An aspartate sits on a loop of the target, its negative charge just beyond a helix bearing methionine and leucine side chains. The target is the HTH CENPB-type domain of human Tigger transposable element-derived protein 6, and the binder is an antibody Fv.

Target sequence: QRKRMRSALYDDIDKAVFAWFQEIHAKNILVTGSVIRKKALNLANMLGYDNFQASVGWLNRFRDRHGIALKA

Starting design: VH: EVQLVESGGGLVKPGGSLRLSCAASGFTFSDHRMHWVRQTPEKRLEWVATIKTNGNKKYFPDSVKGRFTISRDNAKNSLYLQMNSLRAEDTAVYYCARSTPYYYGNYYNLIEVWGQGTTVTVSS VL: DIVMTQTPLSLSVTPGQPASISCKSSQRVMSFQGRDFLNWYLQKPGQSPQLLIYYASNRFSGVPDRFSGSGSGTDFTLKISRVEAEDVGVYYCMQVYDNRLTFGGGTKVEIK

The predicted pose of the binder on its target:
């Protein structure tokens, strides 16, 4: 059976959340960090990623990876 | 070799209780969501319960909610189904089943391995 | 509540001929990145169910290419291009939504 490293496995969540974020932005709808985390958790549950937590740390790295401005 | 072996089935009267076990081997049990699915005498498949990898979330259809409890012991590679207040319609072959783990890309939460089943008969 | 309806309930097929099984969901099945979470299982006589098709159209490991799945949304089809004796059994579709699993009622395939 084939196995991916944990960080590579979360790439599909990351990409799907970013695609969703881009769609929302194209509609001029603003989303908070908590909404982004909730979207990520819903996707993780759907995909069976029982150990994914969508932590604040994950959110910060998500924004950094995709060049999303931090809220101040 | 991946194996799921159910046990604990038998004949029980309505209102009785029974505890089923599923012994897992050949894989990392704690990485997999686990399920119980039953097959009625009419050959219908009915989902009975799901438990997440660490046991922190459990899901049931309304037909068994409140009467059945699912649990797992990851140290013993074992899955359990406690069935209480049994009814005639609970008569079925009960299968233990696993989903693909979170790290198998492209196989998101697929039930892919089933045990051989254990027969529960609820009859006066 | 989601209802999965399979037709026909049974199918008697001459060896070498095609077979087609329909599965209809009472609501749209869950999807991710264009992949609908609708799976097909075969239970051969005396055996446990085995996974055949996942995400509507992908053959699971070891499944012969005479099996194909298609469809999206609410309407799905499993086809066997040339039925062989080893293909007899009961075929079930299954979907997962909100951590709940729903199976179709089954389609029995037999050789005549």
């Amino acid at each position: 059976q084939r196995k991916r490293m944990r960080s590579a496995l979360y790439d599909d969540i990351d990409k799907a959340v970013f695609a969703w974020f881009q769609e929302i932005h194209a509609k001029n709808i603003l989303v908070t960090g908590s909404v982004i985390r909730k979207k990520a958790l819903n996707l993780a549950n759907m995909l069976g990623y029982d150990n994914f937590q969508a932590s604040v740390g994950w959110l910060n790295r998500f924004r950094d990876r995709h060049g999303i401005a931090l809220k101040a | 070799e991946v194996q799921l072996v159910e046990s604990g089935g038998g004949l029980v009267k309505p209102g009785g209780s029974l505890r089923l076990s599923c012994a897992a081997s050949g894989f990392t049990f704690s990485d997999h969501r686990m399920h119980w699915v039953r097959q009625t005498p009419e050959k219908r498949l009915e989902w009975v319960a799901t438990i997440k990898t660490n046991g922190n979330k459990k899901y049931f259809p309304d037909s068994v909610k409140g009467r059945f409890t699912i649990s797992r012991d990851n140290a013993k590679n074992s899955l359990y189904l406690q069935m209480n207040s049994l009814r005639a319609e609970d008569t079925a072959v009960y299968y233990c089943a696993r989903s693909t783990p979170y790290y198998y890309g492209n196989y998101y939460n697929l039930i892919e391995v089933w045990g051989q089943g254990t027969t529960v008969t609820v009859s006066s | 509540d989601i209802v999965m309806t399979q037709t026909p309930l049974s199918l008697s097929v001459t060896p070498g001929q095609p077979a087609s099984i329909s599965c209809k969901s009472s609501q749209r099945v869950m999807s991710f990145q264009g992949r609908d979470f609708l799976n097909w299982y075969l239970q051969k006589p005396g055996q446990s169910p085995q996974l055949l098709i996942y995400y509507a159209s992908n053959r699971f490991s070891g499944v012969p290419d005479r099996f194909s799945g298609s469809g999206s949304g609410t309407d799905f089809t499993l086809k066997i291009s040339r039925v062989e004796a080893e293909d007899v059994g009961v075929y079930y579709c299954m979907q997962v939504y909100d951590n709940r699993l729903t199976f179709g009622g089954g389609t029995k395939v037999e050789i005549k």

Nothing here is measured; structures and binding effects alike are computational predictions. Binder residues are marked VH or VL, unmarked residues are the target's, and numbering is sequential along each chain. At the start, that aspartate, Asp50, forms a salt bridge with VH Arg33. Each step mutates the current lead, initially the starting design, and only improvements are carried forward.

Problem: Does VL S31T do anything to binding at all?

Solution: Not really, it is predicted to be neutral. The CDR-L1 serine has no steady target contact, and threonine, one methyl larger, only grazes Met46. CDR-H3 gains hydrogen bonds to Gln1 and Arg4, while VH Arg33 loses one to Asn45.

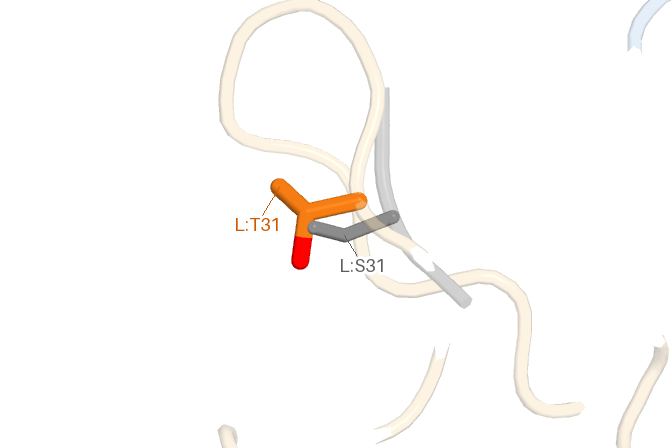
VL S31T has no target residue near enough to draw; close-ups show old side chains in gray, new ones in orange and target residues in blue. In every panel, a dashed line is a polar contact in that particular model; only those that persist from model to model count as bonds in the text.

Problem: What is the net effect of VH R98Q, Y104Q and Y108T?

Solution: A net loss in predicted binding, with no reliable pose. In CDR-H3, VH Tyr104 lies against Gln1 and Arg2, while VH Tyr108 hydrogen-bonds to Asp12 and rests on Leu47 and Tyr49. Removing these rings plausibly costs packing, though VH Arg98, without steady contact itself, could support the loop.

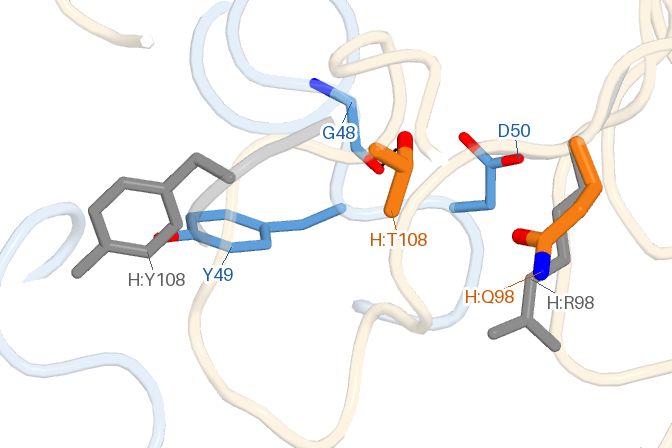
VH Y108T and R98Q appear with Gly48, Tyr49 and Asp50, the old binder laid onto the new pose.

Problem: With VH Y104D alone, would you call the result a stronger or weaker binder?

Solution: Neither; it is predicted to be comparable. Aspartate gives up the tyrosine's contacts with Gln1 and Arg2 and only brushes Leu9. New polar contacts from VH Asp31 and VH Tyr102 to Lys3 may compensate, so this ring looks dispensable.

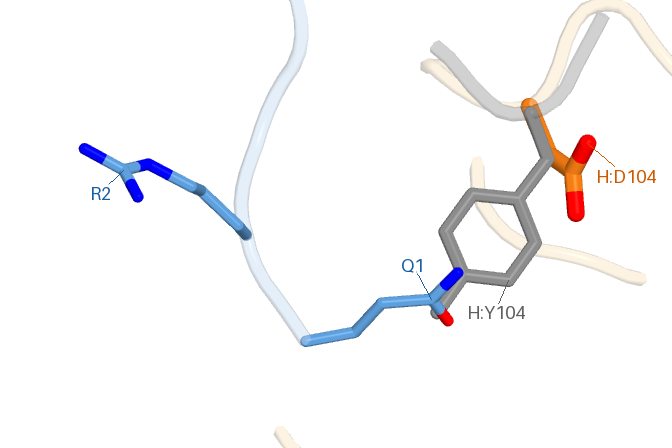
VH Y104D is shown with Gln1 and Arg2.

Problem: Do VH K57E, S99T and P101G make the binder stick better?

Solution: Yes, predicted binding improves slightly, and this becomes the current lead. None of these positions, in CDR-H2 and CDR-H3, contacts the target steadily before or after. However, VH Asn109 gains a hydrogen bond to the Met46 backbone and packing against Met46 and Leu47. Trading rigid proline for glycine may let the loop settle, but no single mutation can be credited.

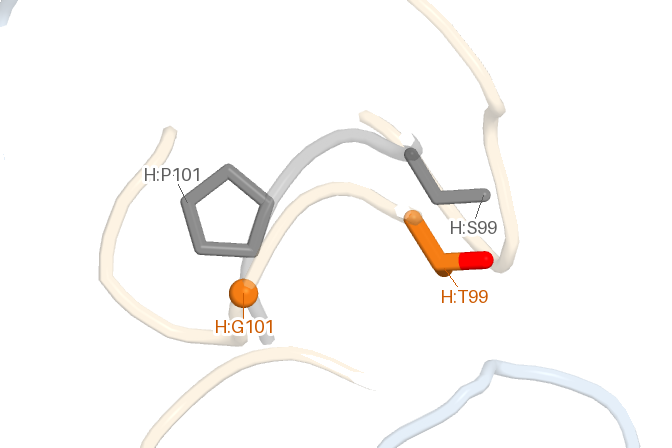
VH P101G and S99T are shown, with no target residue near enough to draw.

Problem: Is the VL S31T variant stronger or weaker than this new lead?

Solution: Much weaker, by prediction. The serine now grazes Met46, and threonine leaves no dependable pose. Its branched side chain may fit this background poorly, but so faint a contact hardly explains why a previously neutral mutation costs so much.

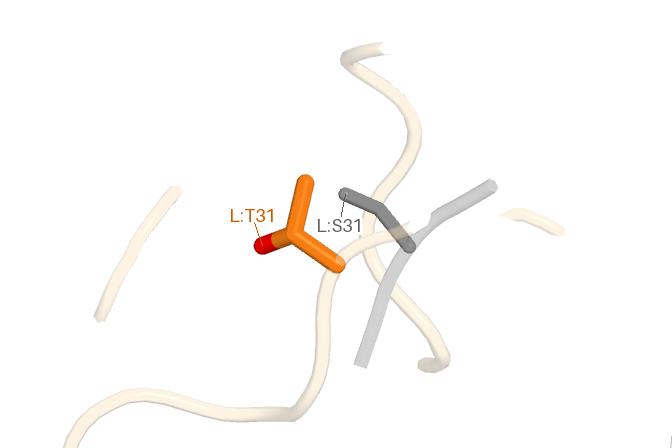
VL S31T is shown, with no target residue within drawing range.

Problem: Does VH K52N favour binding or disfavour it?

Solution: It strongly disfavours predicted binding. This CDR-H2 lysine hydrogen-bonds to Asn45 and lies against Asp50, where positive charge should be welcome. Shorter, neutral asparagine may be unable to do both, and the model cannot place the variant reliably.

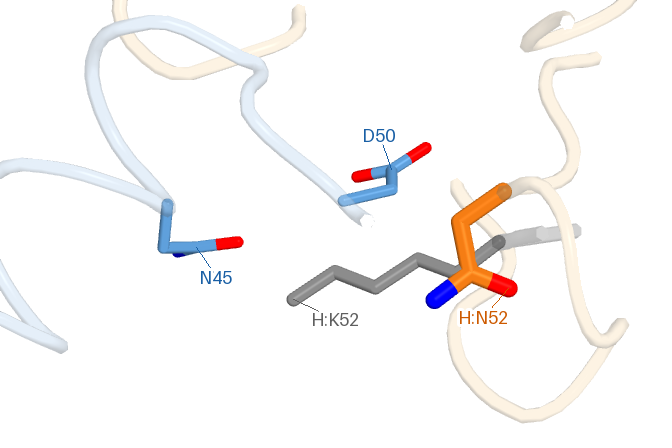
VH K52N is shown with Asn45 and Asp50.

Problem: Does VH K52N do anything to binding when joined by VH Y104D and Y107K?

Solution: Not really, the set is computed to be neutral, and the lead stands. VH Asn52 keeps the Asp50 packing but loses the Asn45 bond. Neither replaced tyrosine has steady contact, and of their replacements only the aspartate brushes Tyr49. The pose shifts so that VH Glu57 and VH Tyr59 bond to Asn45, perhaps covering for the lysine.

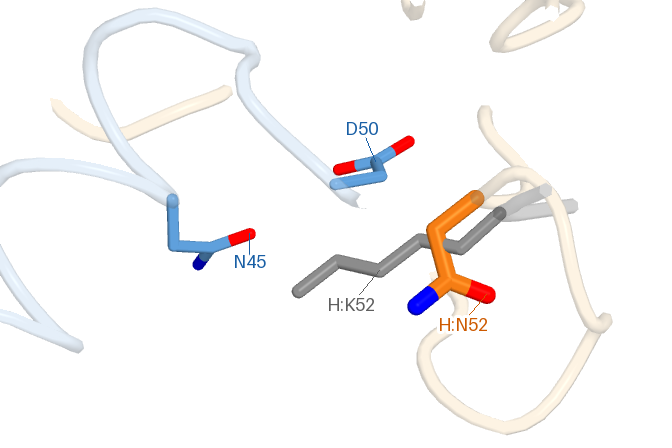
VH K52N appears beside Asn45 and Asp50.

Problem: What is the net effect of VH Y102I with VL F32L and Q33V?

Solution: A net loss in modelled binding. VH Tyr102 spans Arg4, Leu9, Tyr10 and Tyr49, whereas isoleucine, in a shifted pose, meets only Asp50. VL Leu32 keeps the phenylalanine's contacts except Ala16, and VL Val33 gains packing against Asp12, Lys15 and Ala16. That apparently cannot repay the missing rings and the lost bonds from CDR-H2 to Asn45 and Asn51.

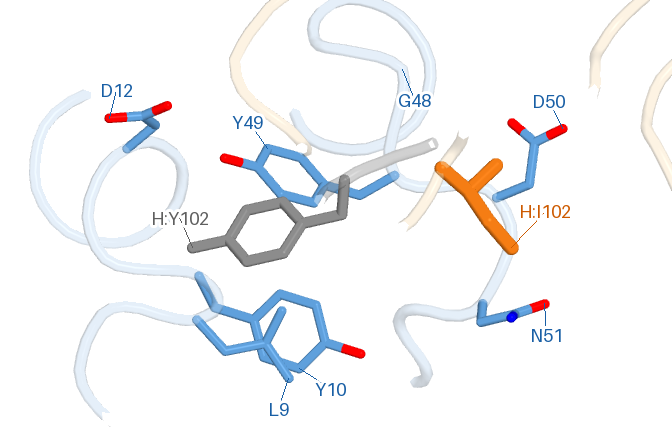
VH Y102I is shown with target residues including Leu9, Tyr10, Tyr49 and Asp50.

Problem: With VH K52Q and N106D plus VL N99G, would you expect a stronger or weaker binder?

Solution: Far weaker, in the prediction, with no trustworthy pose. VH Lys52 and VL Asn99, in CDR-L3, both hydrogen-bond to Asn45, while VH Asn106 has no steady contact. Glutamine lacks the charge and glycine the side chain, so a loosened hold around Asn45 is a plausible cause.

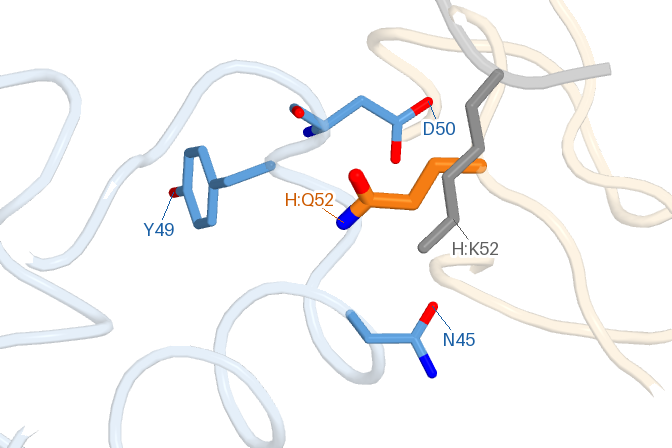
VH K52Q is shown with Asn45, Tyr49 and Asp50.

Problem: Does VH R33K make the binder stick better?

Solution: No, predicted binding becomes much worse, and the pose is uncertain. This CDR-H1 arginine pairs with Asp50 while hydrogen-bonding to the side chain and backbone of Asn45. Lysine keeps the charge, which suggests that the flat, branched guanidinium group is needed to bridge these partners.

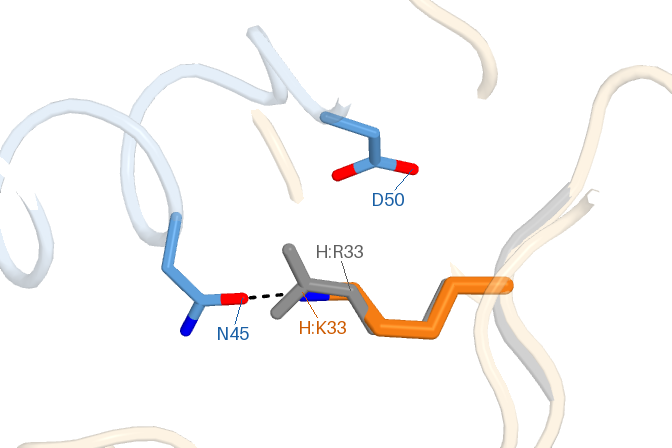
VH R33K appears with Asn45 and Asp50, the old binder laid onto the new pose.

Problem: Is the variant with VH Y104L and Y108F plus VL F37L stronger or weaker than the current lead?

Solution: Much weaker, as modelled, with no reliable placement. Phenylalanine lacks the hydroxyl that VH Tyr108 can offer Asp12, and leucine removes the VL Phe37 ring from beside Met46. Either could matter; VH Tyr104, without steady contact in this lead, is a less likely cause.

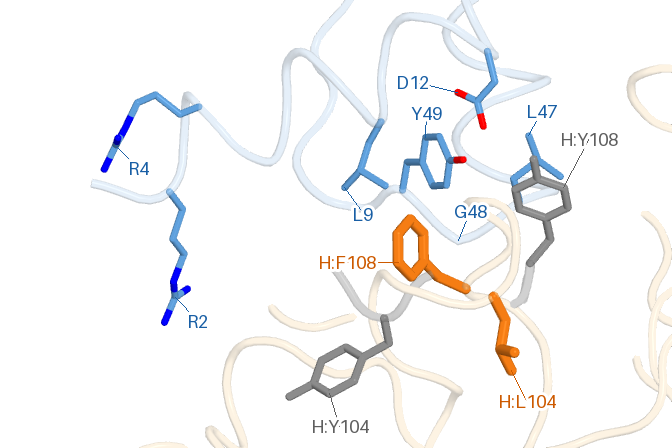
VH Y108F and Y104L are shown with target residues including Arg2, Asp12, Leu47 and Tyr49.

Problem: Do VH Y104D and Y107K with VL S31T favour binding or disfavour it?

Solution: Neither, the prediction suggests. The aspartate brushes Tyr49, while the lysine and threonine make no steady contact. In a shifted pose, VH Tyr102 trades Leu9 and Tyr49 packing for bonds to Lys3 and Tyr10. The effect of VL S31T again seems to depend on its company.

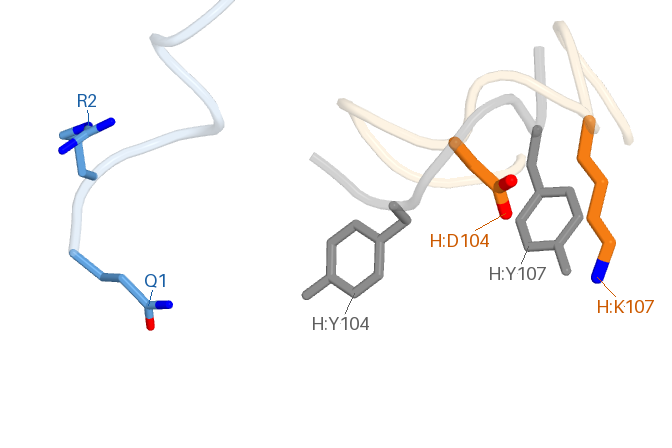
VH Y104D and Y107K are shown with Gln1 and Arg2.

Problem: Do VH D31I, Y108F and N109Q do anything to binding?

Solution: Yes, they are predicted to weaken it greatly, leaving no convincing pose. VH Asn109 fits against Met46, Leu47 and Gly48, bonding to the target's backbone, and glutamine may be too long there. The VH Tyr108 hydroxyl also goes, as does VH Asp31, which has no steady contact, so the cause is not isolated.

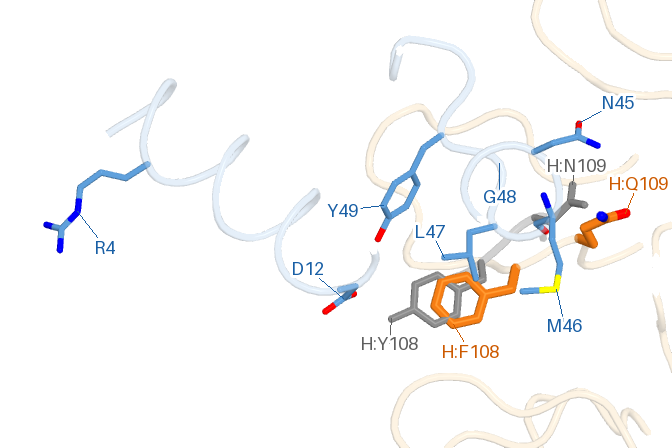
VH N109Q and Y108F are shown with target residues including Asp12, Met46, Leu47 and Gly48.

Problem: What is the net effect of VH H32Y, G105S and Y108F?

Solution: A net loss in computed binding, with the pose unresolved. Of the original residues, only VH Tyr108 contacts the target steadily. Its Asp12 bond is again a suspect, but larger side chains at the other positions could disturb the loops.

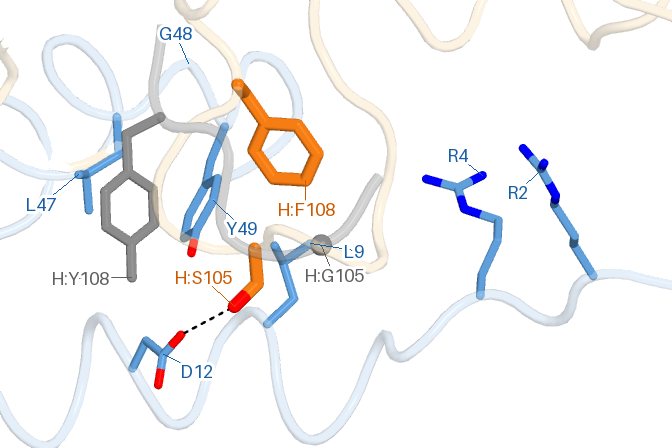
VH Y108F and G105S are shown with target residues including Arg4, Asp12, Leu47 and Tyr49.

Problem: If VH N106E is made, would you call the result stronger or weaker?

Solution: Stronger, by prediction, and it becomes the current lead. Neither side chain at this CDR-H3 position has a steady target contact, so contacts do not explain the gain. Glutamate may be attracted from a distance to the basic stretch of Arg2, Lys3, Arg4 and Arg6.

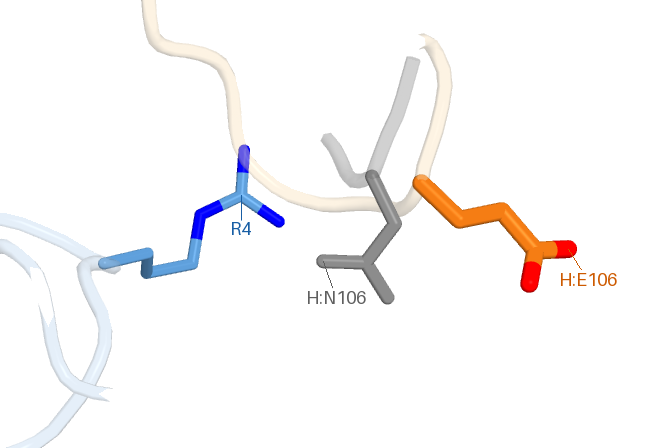
VH N106E is shown with Arg4.

Problem: Does VH G105S alone make the binder stick better?

Solution: No, it makes predicted binding worse. The glycine has no steady contact and serine gains a backbone hydrogen bond to Arg6, but the pose shifts and VH Asn109 loses its backbone bond to Leu47. Glycine may permit a loop shape worth more than the added bond.

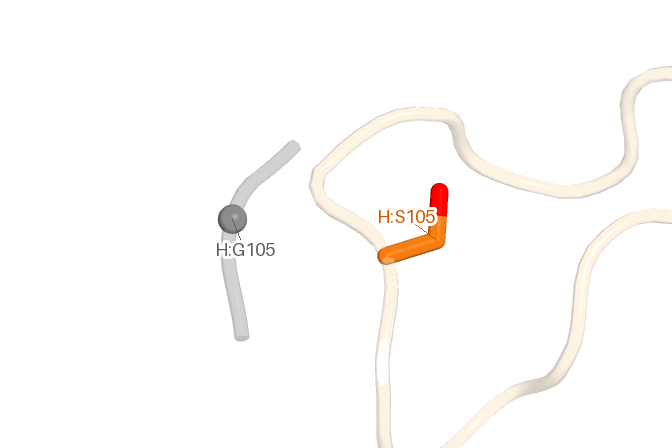
VH G105S appears with the old binder laid onto the new pose and no target residue near enough to draw.

Problem: Is the variant with VH T53H and N109V plus VL F32T stronger or weaker than the current lead?

Solution: Far weaker, as computed, without a credible pose. VH Thr53 bonds to Asp50 and Asn51, VH Asn109 holds the Met46 and Leu47 backbone, and VL Phe32 covers Ala16, Leu43, Met46 and Leu47. Histidine is bulkier, valine lacks the amide, and threonine is small and polar, so each could spoil its part of the fit.

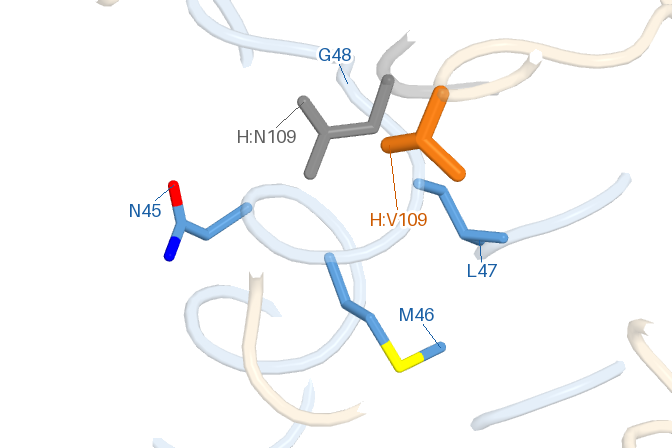
VH N109V is shown with Asn45, Met46, Leu47 and Gly48.

Problem: Does VH D31Y favour binding or disfavour it?

Solution: It disfavours it in the model. Both side chains merely skim Asn51, but the pose shifts, and VL Phe32 loses Leu43 while other rings gain packing. The contacts give no clear reason; removing negative charge near a basic target segment may contribute.

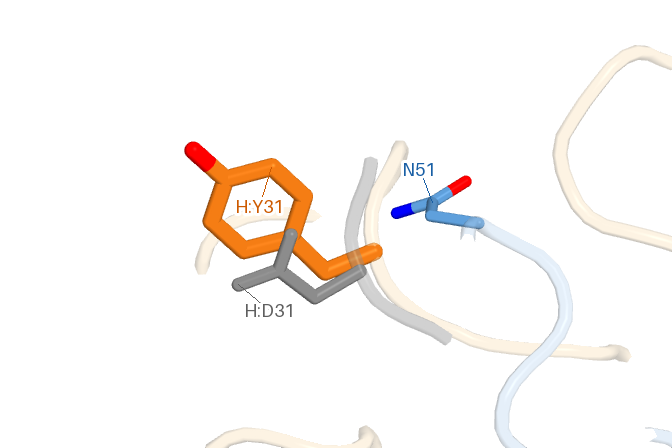
VH D31Y is shown with Asn51.

Problem: Do VH Y104D and L110I with VL Y97R do anything to binding?

Solution: Yes, they are predicted to strengthen it, giving a new lead. Unlike the tyrosine in the previous lead, the aspartate brushes Arg2 and Lys3, and the VH Tyr102 backbone gains a bond to Arg4. The other mutated positions have no steady contact before or after. Charge attraction may help, but VH Y104D alone is neutral in the starting design, so credit belongs to the set.

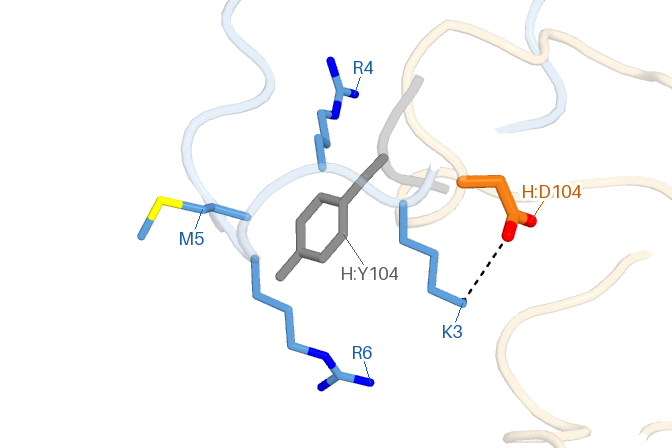
VH Y104D is shown with Lys3, Arg4, Met5 and Arg6.

This lead is the best design overall, carrying VH K57E, S99T, P101G, Y104D, N106E and L110I with VL Y97R. It is predicted to bind far better than the start, with moderate confidence in the modelled interface.

Final design: VH: EVQLVESGGGLVKPGGSLRLSCAASGFTFSDHRMHWVRQTPEKRLEWVATIKTNGNEKYFPDSVKGRFTISRDNAKNSLYLQMNSLRAEDTAVYYCARTTGYYDGEYYNIIEVWGQGTTVTVSS VL: DIVMTQTPLSLSVTPGQPASISCKSSQRVMSFQGRDFLNWYLQKPGQSPQLLIYYASNRFSGVPDRFSGSGSGTDFTLKISRVEAEDVGVYYCMQVRDNRLTFGGGTKVEIK

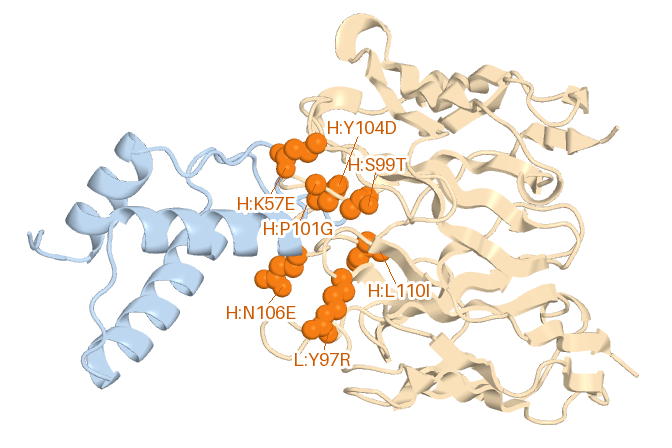
The final complex shows the target in pale blue, the binder in pale orange and side chains that differ from the start as orange spheres.

The predictions favour a polar grip around Asn45 and Asp50: arginine at VH 33, lysine at VH 52, threonine at VH 53 and asparagine at VL 99. Beside it, they favour hydrophobic cover for the Met46 and Leu47 patch from VL Met30, VL Phe32 and VL Phe37, with the short amide of VH Asn109 against the target's backbone. VH Tyr102 and VH Tyr108 supply aromatic packing around Tyr49. Every step replacing VH Tyr108 fares worse, although none isolates it and its Asp12 bond is absent from the final model.

The predicted gains come from positions without steady contacts, and include making CDR-H3 more acidic near the target's basic stretch. The predictions discourage shrinking the core aromatic residues, replacing VH Gly105 or VH Asp31, and assuming that a conservative swap, such as arginine to lysine, is harmless.